# Editing a minibinder against a DUF2591 domain-containing protein

The target, from unclassified Caudoviricetes: MSEMVEAPVSELEGPALDWAVANVELITVGIAEPQYENGYRVYQTFCRVDYKYSPSTDWSLCGPLIEKHIDGFGSLAGRTEWEAYCWGSEVTRATLYFEQGPNPLIAACRAIVAAKLGDTVMVPKELC

The starting binder, 87 residues long: NSSGGPVKSDEQLIRAAILSLRGRILRGQIDIDDIIEKVRMLFALAKDLERLYNALQEVVEEYLKDPALRAELARRIREVYEEAKAQ

Computed backbone of the complex, before any changes:
């Protein structure tokens, strides 16, 4: 049983962020040991083969999420951060959420997690 | 280190509106009814309606090249703005 910690969504990155995105999408994922042969921590299993689940670094995984969830994003001249916007839950659809990140994937993933799960989430401590 | 979360200021809201509308136009995603639904939601959140209105119209004028779509979207945005002002 993994120990869980509460983490601010705006600070999530890497495997912790990938885990949180899986929870939004209701995707069953596993957590690999740090020394796992392929060097990944969050994975899906299909037909007894483990595949890295990394929407925060993999455009092929993140692109569909952006199409499904993101209302707008981009960067502005003179800024180093990307911004992403996602409308909240069905109950709070008039409430817009935003997040920032060093690239579009991290910003988008954070915005999706914040809009659907809130400003903080529970993530396995070992992924932090 | 700007924290994320719910949009709370007109500055952030107007920035979101610009990025969203510009992005849709540049990607060719011009579903006017969907855009207007989102614009109505933005006006419901904004405190400075005129500032938001001007920002949206500037994006339409700057980026939307099709004259017929530009005129229609500009007209629909004005209608939503006038409705919001009346409340």
């Amino acid at each position: 049983m993994s120990e869980m910690v509460e983490a601010p969504v705006s600070e999530l990155e890497g495997p912790a962020l990938d885990w949180a995105v899986a929870n939004v999408e209701l995707i069953t994922v596993g957590i690999a040991e740090p020394q796992y042969e392929n060097g990944y921590r969050v994975y899906q299993t299909f037909c007894r083969v483990d595949y890295k689940y990394s929407p925060s670094t993999d455009w092929s995984l993140c692109g569909p999420l952006i199409e499904k969830h993101i209302d707008g994003f981009g960067s502005l001249a003179g800024r180093t951060e990307w911004e992403a916007y996602c409308w909240g839950s069905e109950v709070t659809r008039a409430t817009l959420y935003f997040e920032q990140g060093p690239n579009p994937l991290i910003a988008a993933c954070r915005a999706i997690v914040a809009a659907k799960l809130g400003d903080t989430v529970m993530v396995p401590k070992e992924l932090c | 280190n700007s924290s994320g979360g719910p949009v709370k200021s007109d500055e952030q809201l107007i920035r979101a509106a610009i990025l969203s509308l510009r992005g849709r136009i540049l990607r060719g995603q011009i579903d006017i009814d969907d855009i207007i639904e989102k614009v109505r939601m933005l006006f419901a959140l904004a405190k400075d309606l005129e500032r938001l209105y001007n920002a949206l119209q500037e994006v339409v004028e700057e980026y939307l090249k099709d004259p017929a779509l530009r005129a229609e979207l500009a007209r629909r945005i004005r209608e939503v703005y006038e409705e919001a002002k009346a409340q």

The site consists mostly of target strands, with the aromatic residues Y85, W87 and F98 and the acidic D71 and E83, beside L76 in a loop. The binder meets it with an N-terminal loop and its first two helices. All complexes here are computer models, and every binding outcome is a prediction drawn from them, not a measurement. Each trial edits the template, meaning the best design so far.

## Trial 1: R15Q

Does R15Q cost us anything in predicted binding?

Result: Yes, a great deal. In helix 1, binder R15 lies against target L76 and forms a salt bridge with E83. Glutamine is shorter and neutral, so losing that charge pair may be why no reliable complex emerges. The template stays.

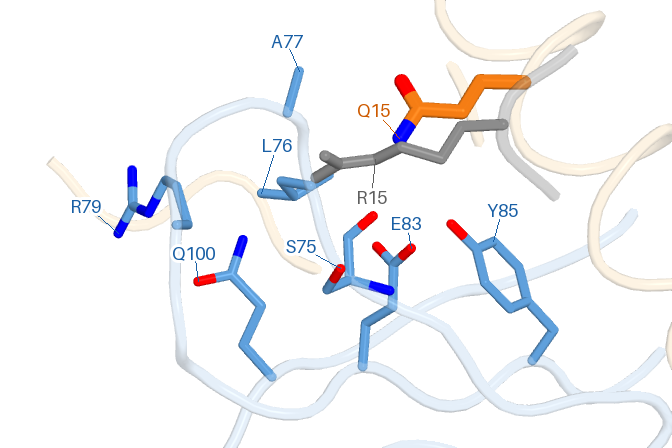
R15Q near target L76 and E83, with the old side chain gray, the new one orange and target residues blue. Here and below, any dashes link polar atoms that lie close in one sampled model; the description keeps to bonds found in a majority of the models.

## Trial 2: G5W and R15N

Is G5W with R15N predicted to be a stronger binder, a weaker binder, or no change?

Result: A much weaker binder, with no dependable pose. In the template, binder loop residue G5 hydrogen-bonds backbone to backbone with target F98. Tryptophan adds bulk there while asparagine removes the charge at 15, and either could be responsible.

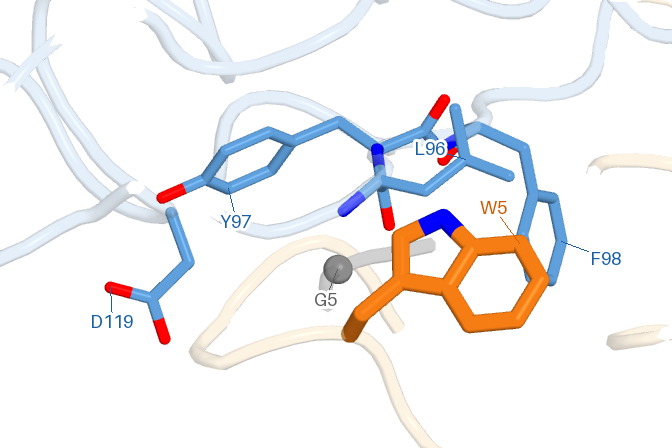
G5W near target Y97 and F98.

## Trial 3: A16K and L19I

How does predicted binding shift, if at all, with A16K and L19I?

Result: It shifts far downward, and the placement becomes uncertain. In helix 1, binder A16 and L19 both touch target Y85, and L19 also meets L76. A long lysine or a β-branched isoleucine might spoil this fit, but their effects cannot be separated.

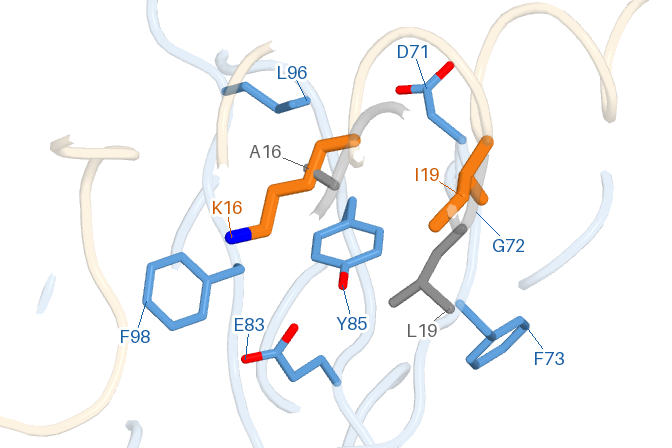
A16K and L19I near target Y85.

## Trial 4: K38M

Does K38M gain or lose predicted affinity compared with the template?

Result: Neither; it is about conserved. In helix 2, binder K38 rests against target W87, whereas methionine only grazes D71. Binder Q12 also loses its hydrogen bond to target Y85. These contacts seem dispensable here, but the template stays.

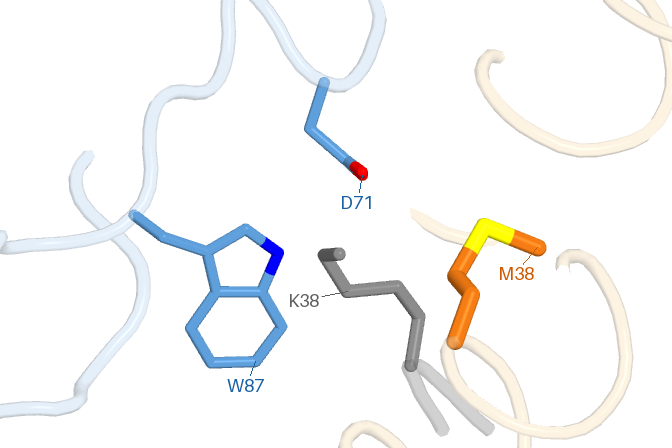
K38M near target D71 and W87.

## Trial 5: G5R

Does G5R make a better or a worse binder in the model?

Result: A far worse binder, without a credible pose. Glycine allows backbone shapes that arginine disfavors, which may matter where the binder loop pairs with target F98.

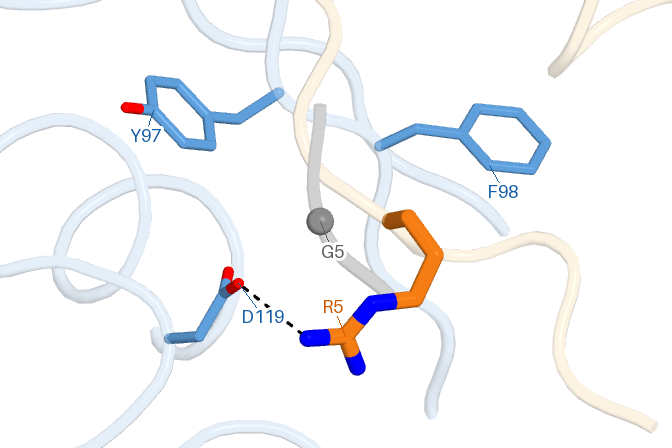
G5R near target Y97 and F98.

## Trial 6: A16S

Does A16S cost any predicted binding?

Result: Yes, a large amount, and the binder finds no settled position. Serine brings a hydroxyl to where alanine's methyl touches target Y85. A polar group may be awkward to bury there.

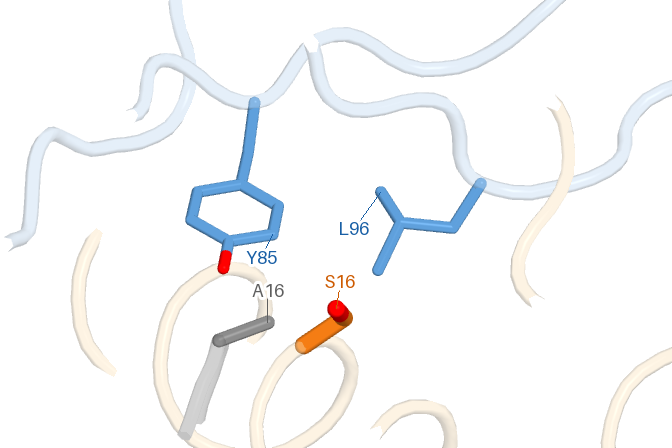
A16S near target Y85 and L96.

## Trial 7: N1S and L19F

Which bin does the prediction give N1S with L19F: stronger, weaker, or no change?

Result: Stronger binder. Binder residue 1 has no lasting target contact in either form. F19 keeps leucine's contact with target Y85 and trades L76 for G72, F73 and G74, where the glycines leave backbone open to a flat ring. Binder Q12 loses its hydrogen bond to Y85, and binder R24 its salt bridge with D71. The ring is the likelier cause of the gain, though it is not tested alone. Both edits enter the template.

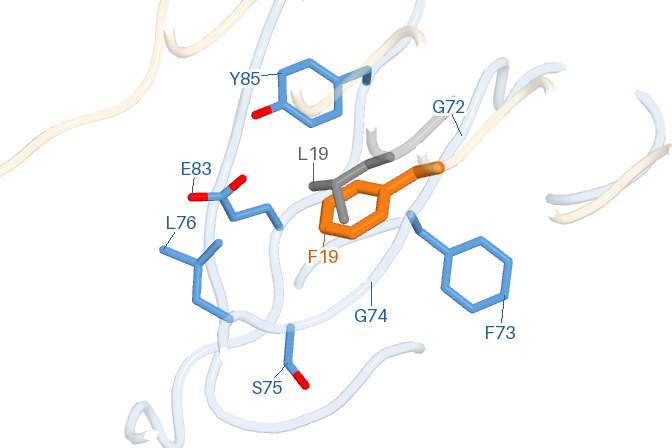
L19F near target G72, F73, G74 and Y85.

## Trial 8: Q12S and R24M

Can you tell how modeled binding shifts with Q12S and R24M?

Result: It shifts sharply downward, leaving no trustworthy pose. In the template's helix 1, Q12 lies against target Y85 and F98, while R24 only brushes D71. Serine may be too short to cover those rings, but the loss of arginine could also contribute.

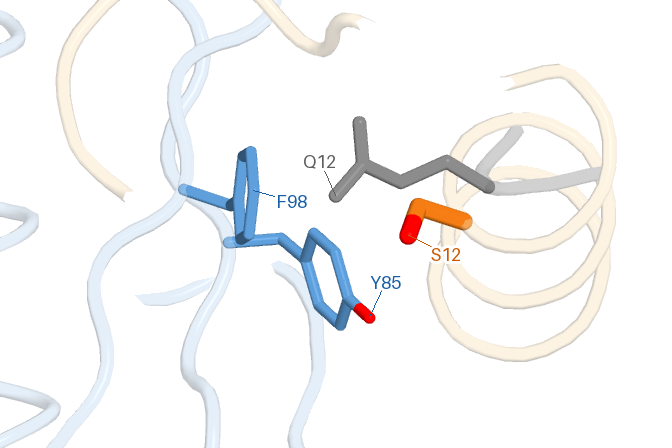
Q12S near target Y85 and F98.

## Trial 9: S2E and L45D

Is the variant with S2E and L45D expected to gain or lose affinity?

Result: It loses a great deal, and no convincing complex forms. In the template, binder loop residue S2 hydrogen-bonds to target Q100, and L45 in helix 2 meets target W87 and A94. Aspartate would put a charge on that nonpolar patch, a plausible cause, although S2E may share the blame.

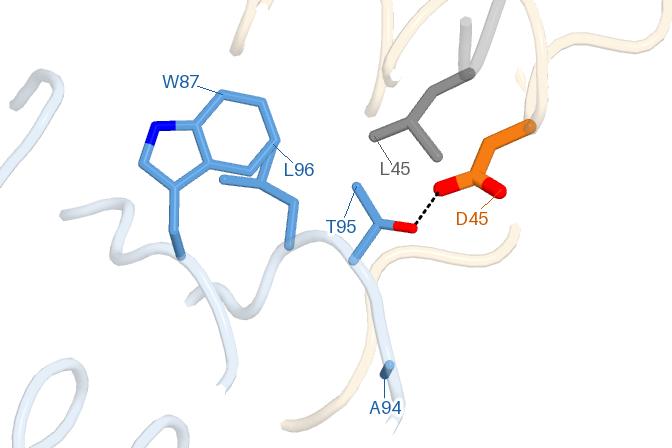
L45D near target W87 and A94.

## Trial 10: L42Y

Would you expect L42Y to make a better or a worse binder?

Result: A better binder, as modeled. In helix 2, binder L42 touches target W87. Tyrosine keeps that contact and also reaches target D71, hydrogen-bonding to it. A ring tipped with a hydroxyl seems to suit these aromatic and acidic neighbors. L42Y joins the template.

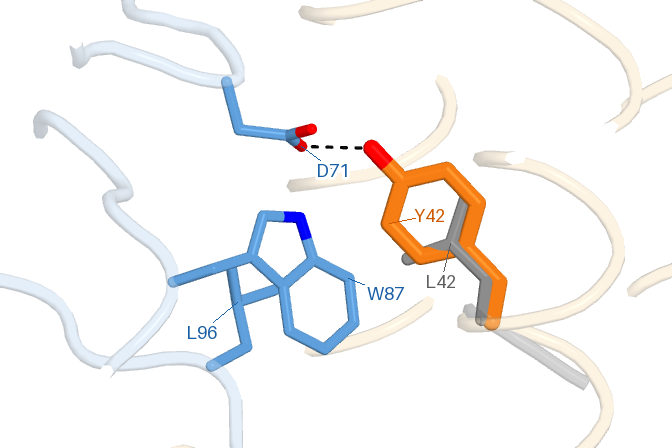
L42Y near target D71 and W87.

## Trial 11: V7L and Y42N

Do V7L and Y42N cost us any predicted binding?

Result: Yes, binding is lost. In the binder loop, L7 keeps valine's contacts with target Y85 and L96, including the backbone hydrogen bond to L96. N42 loses target D71 and scarcely reaches W87, so it is the likelier culprit. A new contact between binder P6 and target R93 does not compensate.

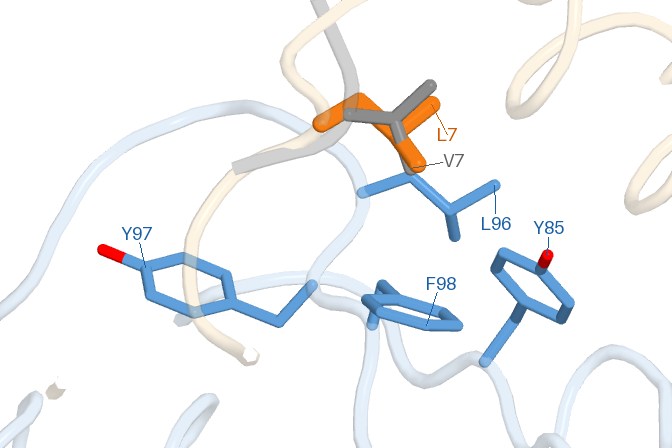
V7L near target Y85 and L96.

## Trial 12: Y53M

Is Y53M a stronger binder, a weaker binder, or no change in the prediction?

Result: Essentially no change. Binder position 53, in helix 3, has no steady contact with the target before or after. Binder S20 gains a hydrogen bond to target D71 and Y42 now touches target L96, without evident benefit. The template stays.

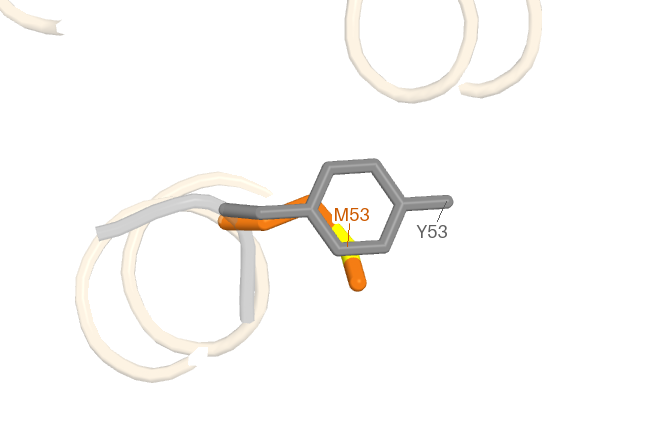
Y53M, with no target residue close enough to draw.

## Trial 13: Q12W

Which way, if any, does predicted binding shift with Q12W?

Result: It shifts downward. Tryptophan keeps glutamine's contacts with target Y85 and F98 and adds E83, while binder S20 gains a hydrogen bond to D71. The contacts do not explain the decline.

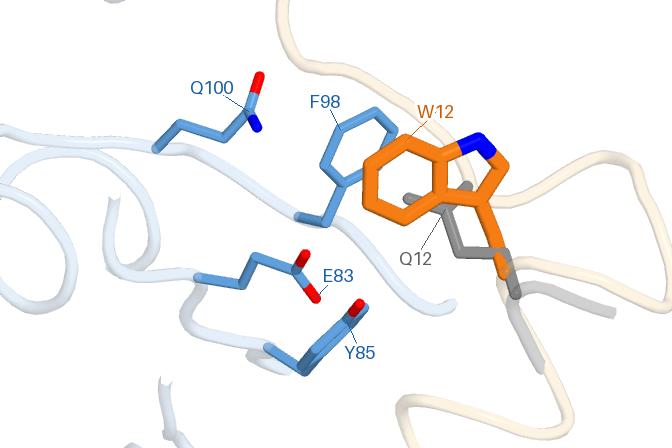
Q12W near target E83, Y85 and F98.

## Trial 14: G5W

Does G5W alone gain or lose computed affinity against the template?

Result: It loses affinity. W5 keeps the backbone bond to target F98, touches S10 and E99, and hydrogen-bonds to E99. Binder S20 and Y42 gain contacts too, but binder P6 leaves target Y97. As with arginine, replacing glycine may strain the loop.

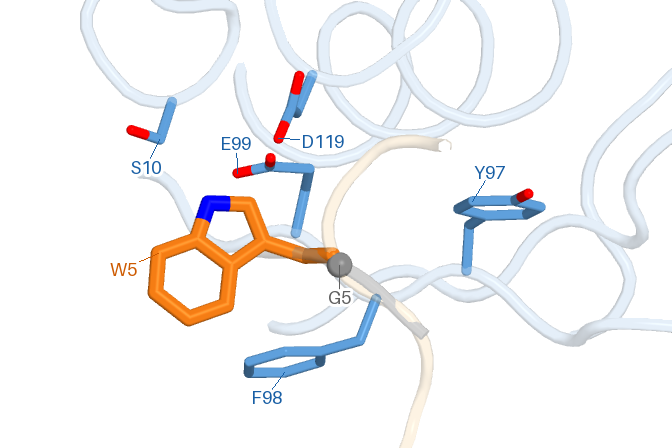
G5W near target S10, Y97, F98 and E99.

## Trial 15: M41K

Could you assess whether M41K is predicted to make a better or a worse binder?

Result: A better binder. At position 41 of binder helix 2, methionine and lysine both lie against target W87, so the contacts leave the gain unexplained. A positive charge may suit the indole ring or the acidic target surface. M41K enters the template.

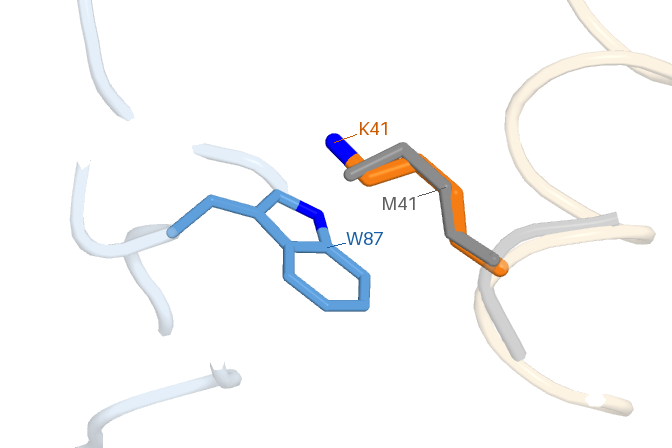
M41K beside target W87.

## Trial 16: G4A and R15G

Is there a cost in predicted binding from G4A and R15G?

Result: Yes, a large one. Binder loop position 4 only skims target S10, F98 and E99 either way. G15 gives up the contact with target L76 and the salt bridge with E83, and binder Q12 slips off Y85. Escaping the like charge of target R79 does not make up for this. R15G is the probable cause, consistent with R15Q.

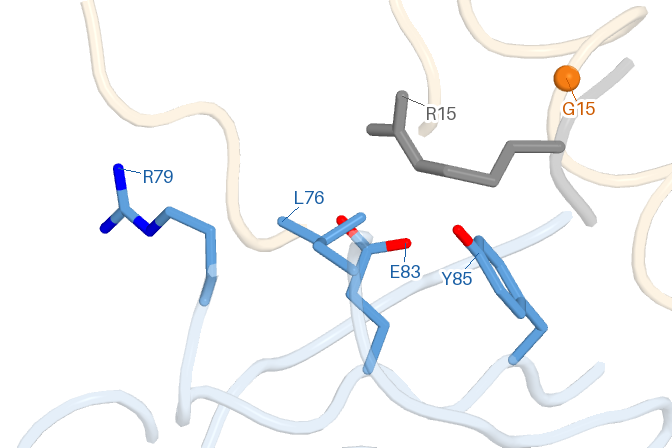
R15G near target L76, R79 and E83.

## Trial 17: A16G

Where does the prediction put A16G: stronger, weaker, or no change?

Result: About the same. Glycine largely gives up alanine's contact with target Y85. Meanwhile, binder Q12 gains a backbone hydrogen bond to Y85, S20 and R24 bond to target D71, and R15 moves clear of target R79. These adjustments may offset the missing methyl. The template stays.

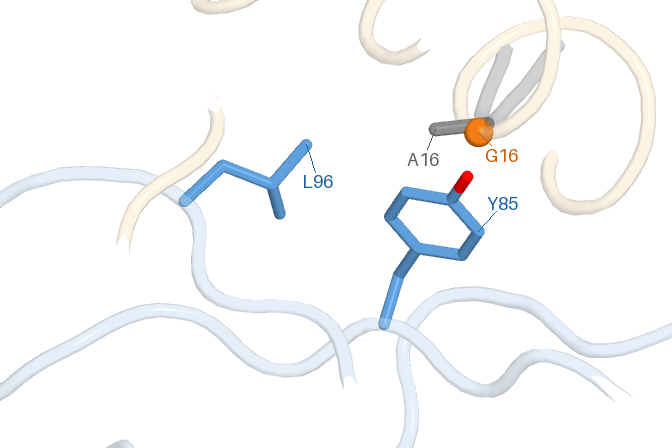
A16G near target Y85 and L96.

## The final design

The best design comes from trial 15 and carries N1S, L19F, M41K and L42Y. It is predicted to bind far better than the starting binder, with a confidently modeled interface.

Its sequence: SSSGGPVKSDEQLIRAAIFSLRGRILRGQIDIDDIIEKVRKYFALAKDLERLYNALQEVVEEYLKDPALRAELARRIREVYEEAKAQ

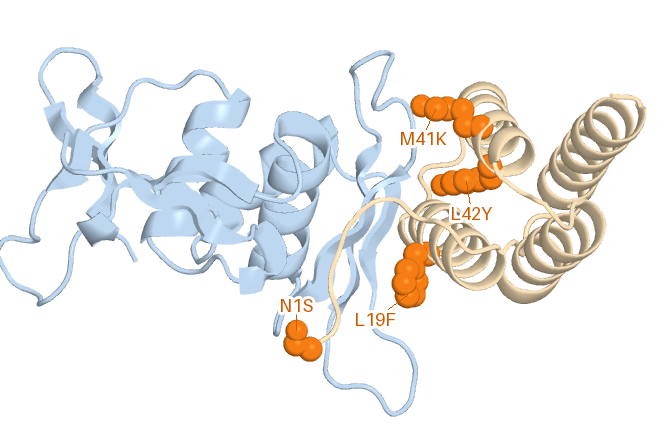
The final complex, with the target pale blue, the binder pale orange and side chains that differ from the start as orange spheres.

## What this target wants

In the binder loop, the predictions favor glycine at 5, with G5 and V7 pairing their backbones with target F98 and L96. In helix 1, they favor glutamine at 12 against target Y85 and F98, arginine at 15 for E83, and alanine or glycine at 16 beside Y85. Phenylalanine at 19 appears to suit the target stretch from G72 to L76, though it arrives together with N1S.

In helix 2, the predictions favor lysine at 41, tyrosine at 42 and probably a nonpolar residue at 45, all against target W87. Binder S20, K38 and Y42 engage target D71 in the final model, although position 38 tolerates methionine in the starting design.

The predictions argue against removing R15, putting arginine or tryptophan at 5, tryptophan at 12 or serine at 16. Paired edits also cast doubt on a short side chain at 42 and an acid at 45. Extra contacts alone do not ensure better predicted binding.